The binder covers a mixed surface on an RNA polymerase alpha subunit C-terminal domain-containing protein from Pectobacteriaceae. Strands and loops near the target's N-terminus present acidic and aromatic side chains, while neighbouring helices contribute a largely hydrophobic patch with charged residues at its edges.

Target sequence: MLINYTFNEETATELAGTEFEGPFDCVTVRLYKCFEISDEENYGETKKVCRTVAFVVTEDYVDHIEMRSAFSSYIEAREYFEFIRKKLFGSAPIIYLESIPYKTSSQLFYAGLKTLADINSATDARLLAIKGIGPASLKKLRNSISDLQTKLLYSDE

The binder is a nanobody, numbered sequentially along its chain, and it starts from this sequence: DVQLVESGGGVVQPGGSLRLSCVASGYTFSRLSFGWYRQAPGKEREKVAHIDPFGITAYADSAKGRFTISRDESKNTVYLQMNSLRPEDTAAYYCRAYVPSLFRSYWGQGTLVTVSS

Predicted complex (target, then binder):
Amino acid sequence: MLINYTFNEETATELAGTEFEGPFDCVTVRLYKCFEISDEENYGETKKVCRTVAFVVTEDYVDHIEMRSAFSSYIEAREYFEFIRKKLFGSAPIIYLESIPYKTSSQLFYAGLKTLADINSATDARLLAIKGIGPASLKKLRNSISDLQTKLLYSDE
Amino acid sequence: DVQLVESGGGVVQPGGSLRLSCVASGYTFSRLSFGWYRQAPGKEREKVAHIDPFGITAYADSAKGRFTISRDESKNTVYLQMNSLRPEDTAAYYCRAYVPSLFRSYWGQGTLVTVSS
């Protein structure tokens, strides 16, 4: 369930995070477990009780943190965290495909296919029409994005 | 791991120039994107300039027209040419490299720039 919550980094524990860098932005997407400390009296004694109150997804910039959403459920927060990571992955420049020759990435870039999302949404026919892109290059291009996306899956550990 | 070593900081008068250097090792230089950041006393760290593996650059508004980021593949070095320096440019300057396959960046230890009369 989406909830109203004011994020306080001092009462939060990071569960996962992935760093992204594009030409204009540097951001880390983070998932936090947030807690509240309160006093509870039992048998004439007061003790502090730590209680989980939210799961929060943020975008952490070099100079500030932006809270994106807060949830009462870990599962929903995790799904939202994955959604944001997938969105930022698609915005990544094609040059980040290290297994693709620099010349190939340059040809794609100057043909107007600048991001991983641009490649993913392009038809095979459109890609094959680009000078220097044949069936073997196309297959390698598709596999390179899949391989990098697999690495994204494990980057939050 | 990527190692980054900055140099070229110092004390200059307003209107002066400095060139910062960042030597990178531990990864294929041509695949890294680099940024220069700075942090003045009592302020948050801020992005100054960025250069991607294609050599495409971007600058913060405060740096446009005065600072130039560049890269030299033969020396595994990234530069920040700073011209028309002002007292508000006084800061520790940090080099940052991003490794896309690891979704991780690496930072240098910084080099100090002081602009004062």

Each round makes one or two replacements in the template, the best design so far. All structures and outcomes described here are predictions from models, and none has been checked by experiment.

## Round 1: S33→A and R96→N

With S33→A in CDR1 and R96→N in CDR3, the design ranks far worse than the starting template. Binder R96 forms a salt bridge with target E19 and rests against C26, whereas the shorter, neutral asparagine does neither. Binder H50 also loses its hydrogen bond to target E21. Position 33 makes little contact in either form, so the missing arginine is the likelier cause, although it is not tested alone.

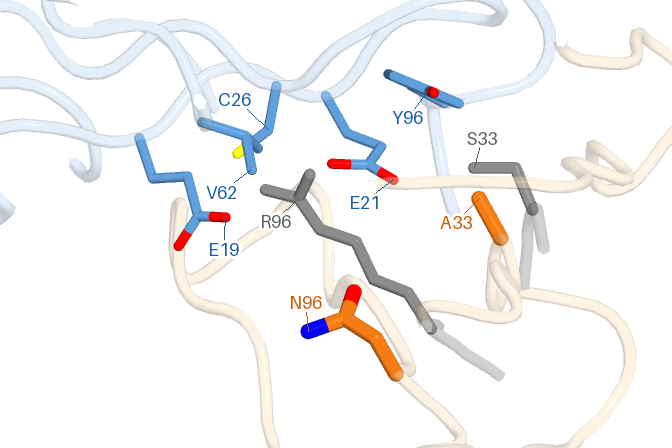
R96→N and S33→A, with old side chains in gray, new ones in orange, and target E19, E21, C26, V62 and Y96 in blue. Each close-up shows one of several predicted models, with close polar atoms joined by dashes; the discussion ignores those that don't recur across predictions.

## Round 2: D52→F and P100→W

Combining D52→F in CDR2 with P100→W in CDR3 gives a design that ranks better and becomes the template. Binder D52 has no stable contact, while phenylalanine lies against target E21 and P23. Binder P100 meets only target Y96, but tryptophan also reaches F89, A92, L116 and L148. Filling this hydrophobic patch and removing a negative charge near an acidic surface could both contribute.

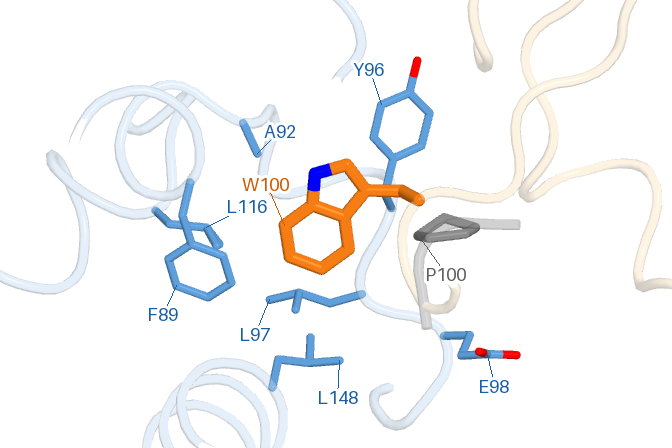
P100→W among target F89, A92, Y96, L116 and L148.

## Round 3: Y98→D

The CDR3 replacement Y98→D ranks far worse and is dropped. The tyrosine hydrogen-bonds to the backbone of target E19 and lies across E19, F20, E21 and C26. The variant cannot be placed reliably, but a small acid would plausibly lose this packing and be repelled by the glutamates.

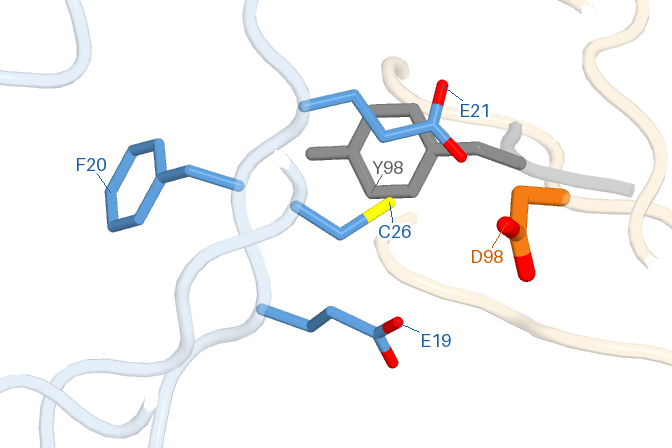
Y98→D beside target E19, F20, E21 and C26.

## Round 4: F52→V and R104→E

Together, F52→V and the CDR3 replacement R104→E rank far worse, so the template stands. Valine touches target Y96 instead of E21 and P23, and binder R96 trades its salt bridge with target D25 for one with E21. Position 104 only grazes target E19 in either form. Lost aromatic packing and added negative charge are both possible causes.

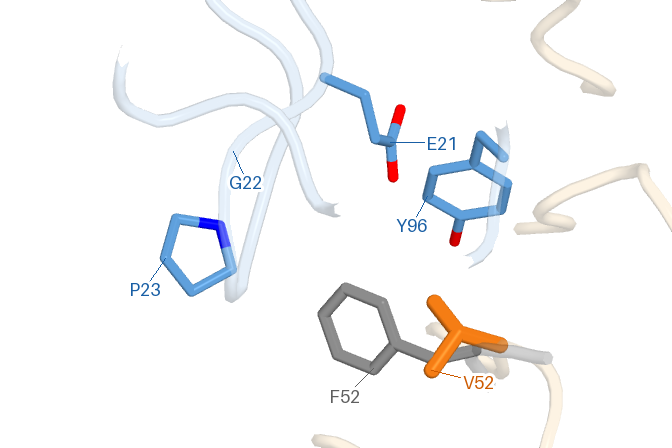
F52→V near target E21, G22, P23 and Y96.

## Round 5: S101→V and R104→K

A variant carrying S101→V and R104→K in CDR3 ranks far worse and is set aside. Binder S101 hydrogen-bonds to target E98 and, through its backbone, to K151. Valine offers only packing against E98 and L148, while the lysine remains marginal to the interface. Binder K47 and R96 also lose their salt bridges to target D25, suggesting a wider disturbance of polar contacts.

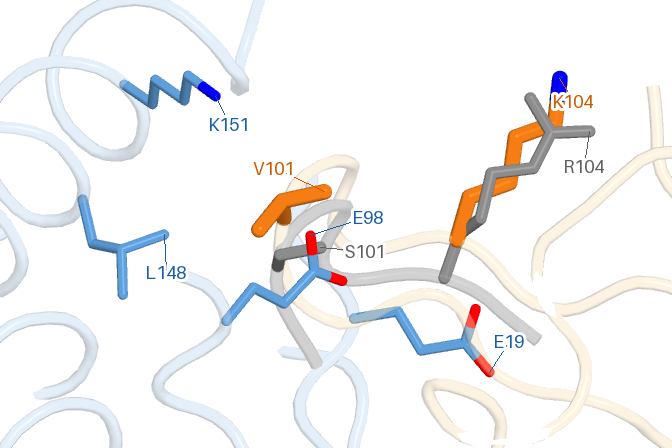
S101→V and R104→K with target E19, E98, L148 and K151.

## Round 6: P53→R

P53→R, in CDR2, ranks better and is carried forward. Proline sits against target I95 and Y96. Arginine keeps the Y96 contact, hydrogen-bonds to its backbone and forms a salt bridge with target E98. Binder R31 also gains a salt bridge to E98, while binder Y27 lets go of it. The gain probably reflects better charge pairing at this acidic edge.

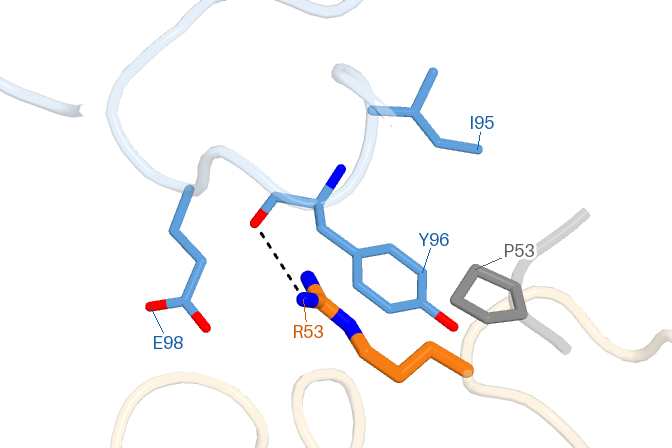
P53→R beside target I95, Y96 and E98.

## Round 7: S33→L and S101→R

Pairing S33→L with S101→R ranks far worse, and neither is kept. In the template, binder S33 hydrogen-bonds to target E21, while S101 only brushes target E98, L148 and K151. No dependable arrangement emerges for the variant. Larger side chains may crowd either site, but the contacts cannot establish this.

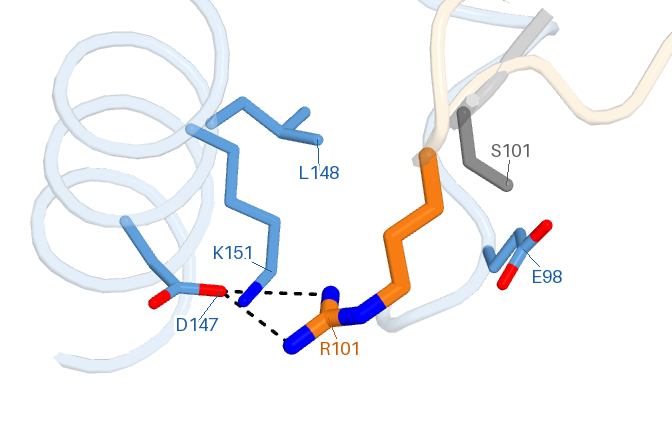
S101→R near target E98, D147, L148 and K151.

## Round 8: R31→K and F54→R

With R31→K in CDR1 and F54→R in CDR2, the design ranks worse and is not retained. Lysine preserves the salt bridge to target E98. Position 54 changes more, leaving target I95 and Y96 to touch Y102 and hydrogen-bond to the backbone of I100. These contacts may not make up for the aromatic packing, though the lysine could share the blame.

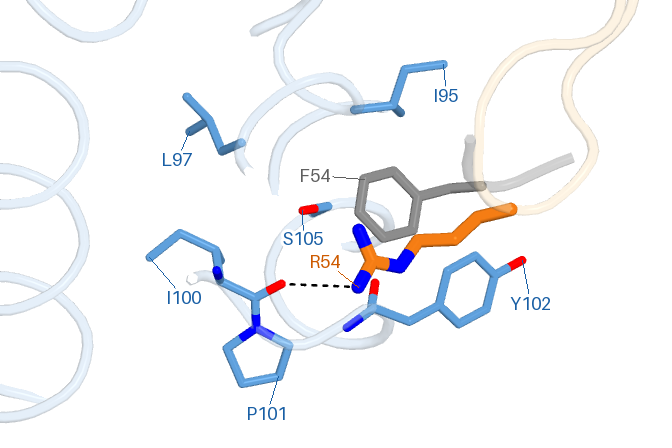
F54→R near target I95, I100 and Y102, with the old binder superimposed on the new pose.

## Round 9: Y98→N

Y98→N ranks far worse, leaving the template unchanged. Asparagine hydrogen-bonds to target E19 and still meets C26, but no longer lies across E19, F20 and E21. A polar contact apparently cannot substitute for the ring's broad surface.

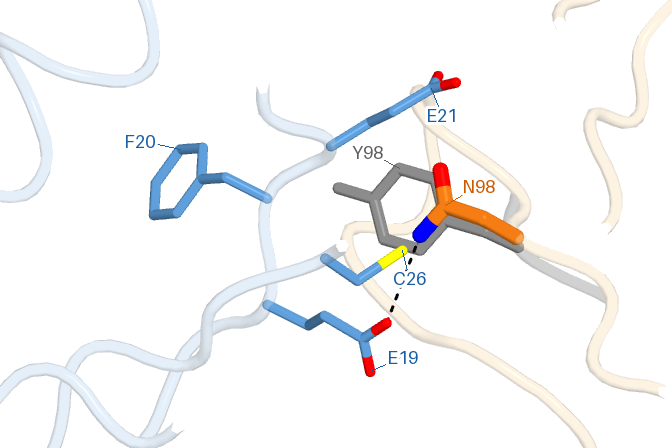
Y98→N with target E19, F20, E21 and C26.

## Round 10: F103→V and R104→K

The CDR3 pair F103→V and R104→K ranks far worse and is discarded. Binder F103 nestles among target T18, F20, F89, K151, L152 and S155, and shares a backbone hydrogen bond with E19. The variant's placement is uncertain, but valine is probably too small to span this site. R104→K is never tried alone, so its share is unknown.

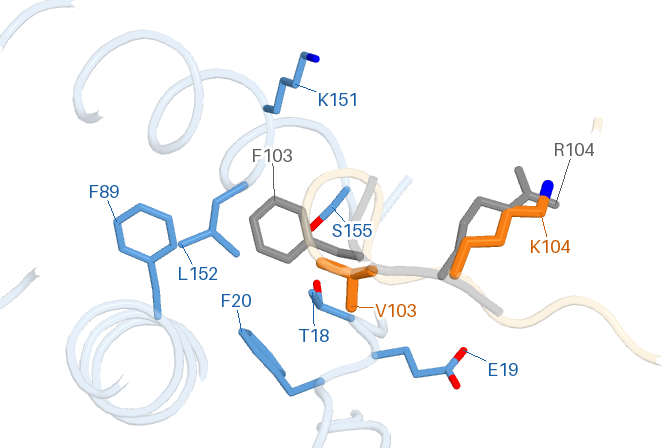
F103→V and R104→K, overlaid on the template's pose, near target T18, F20, F89 and L152.

## Round 11: H50→F

On its own, H50→F in CDR2 ranks far worse, and the template keeps histidine. Both rings contact target E21, but phenylalanine cannot supply the histidine's hydrogen bond. In the binder framework, K47 and A60 lose contact with target F24, and K47 loses its salt bridge to D25. In this setting, the new ring seems to gain too little to offset those losses.

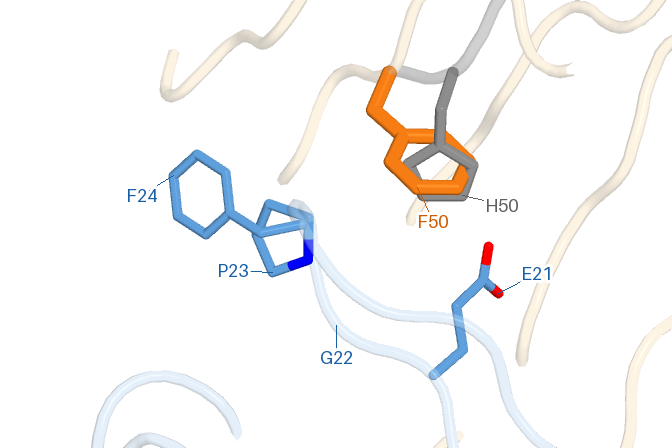
H50→F beside target E21, G22, P23 and F24.

## Round 12: Y98→T

The Y98→T variant ranks far worse and goes no further. Threonine hydrogen-bonds to target E19 and touches E19 and E21, but does not reach F20 or C26. As with asparagine, covering only part of the tyrosine's site appears insufficient.

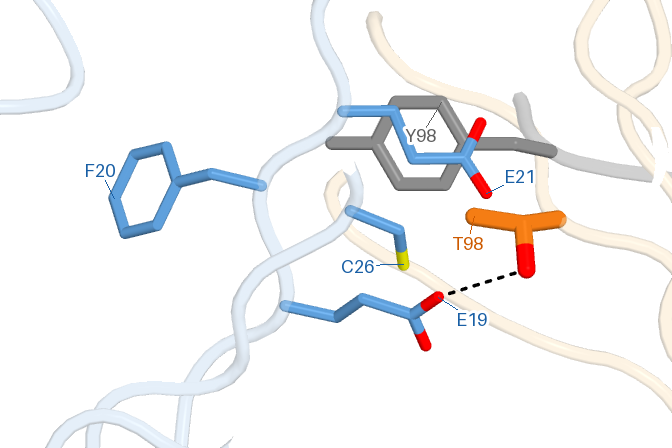
Y98→T near target E19, F20, E21 and C26.

## Round 13: H50→F and A58→N

When H50→F is joined by A58→N, also in CDR2, the design ranks better and becomes the template. Binder F50 still lacks the hydrogen bond to target E21, but now extends its packing to D25 and C26. Binder Y27 and S101 regain hydrogen bonds to target E98.

Only A58→N distinguishes this variant from round 11, so it accounts for the reversal when F50 is present. Yet asparagine, like alanine, simply rests on target F24, and its own contacts do not explain the effect. It may shift how the binder sits, allowing the phenylalanine a fuller fit.

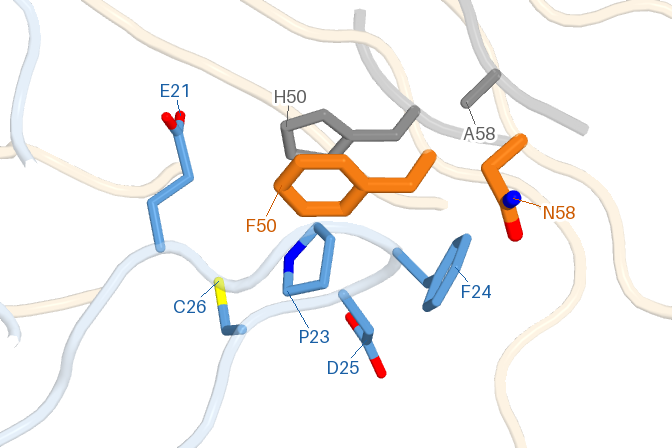
H50→F and A58→N with target E21, P23, F24, D25 and C26.

## Round 14: R31→S and Y98→S

R31→S with Y98→S ranks far worse than the new template, and both are dropped. Serine at position 31 gives up the salt bridge to target E98. Serine at position 98 hydrogen-bonds to and touches target E21, but leaves E19, F20 and C26. Both losses may matter, and the second agrees with the earlier tyrosine replacements.

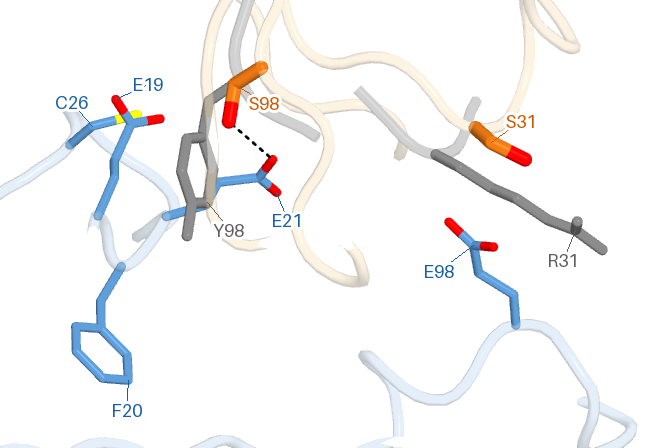
Y98→S and R31→S near target E19, F20, E21, C26 and E98.

## Round 15: Y98→V and S105→K

Introducing Y98→V and S105→K in CDR3 yields a variant that ranks far worse and is not adopted. In the template, binder S105 hydrogen-bonds to target E19 through both backbone and side chain, complementing binder Y98. The variant has no trustworthy modelled position, perhaps because both of these partners of E19 change at once.

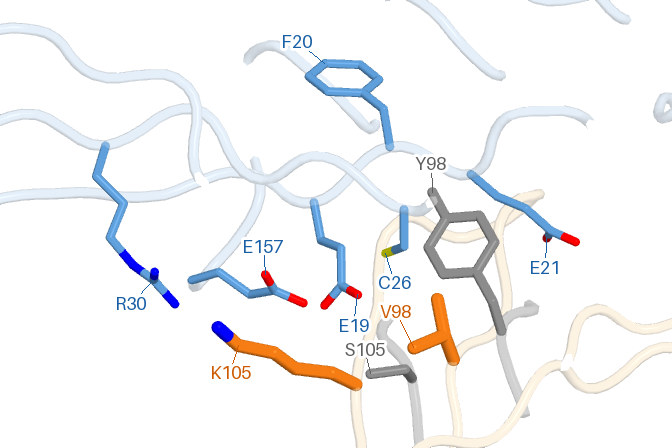
Y98→V and S105→K with target E19, F20, E21, C26, R30 and E157.

## The resulting design and the target's preferences

The best design is that of round 13, which carries H50→F, D52→F, P53→R, A58→N and P100→W. It ranks far better than the start, and its interface is predicted with confidence.

Final sequence: DVQLVESGGGVVQPGGSLRLSCVASGYTFSRLSFGWYRQAPGKEREKVAFIFRFGITNYADSAKGRFTISRDESKNTVYLQMNSLRPEDTAAYYCRAYVWSLFRSYWGQGTLVTVSS

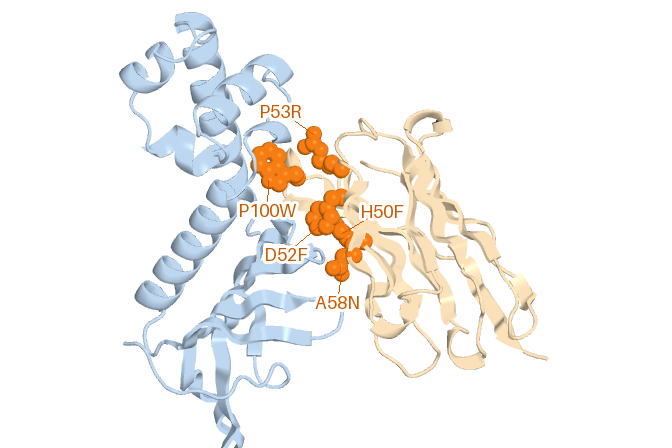
The whole final complex, with the target in pale blue, the binder in pale orange and side chains that differ from the start as orange spheres.

The predictions favor large aromatic side chains in CDR3: Y98 across the target strand from E19 to E21, W100 in the hydrophobic patch around target F89 and L116, and F103 between target F20 and L152. In CDR2 they favor F52 against target E21 and P23, and F54 against I95 and Y96. Among these positions, only 98 is tested in isolation. Binder F50 is favored with N58, but not with A58.

Around these rings, the predictions favor basic and hydrogen-bonding partners for the target's acids: binder R96 for E19 and D25, R31 for E98, and serines 33, 101 and 105 for E21, E98 and E19, respectively. Arginine is also preferred to proline at binder position 53, although in the final model it retains only its packing against target Y96. The changes to avoid, on this computed evidence, are shrinking the aromatic anchors, enlarging the interface serines, removing the charge partners, and placing acidic side chains against the already acidic strand.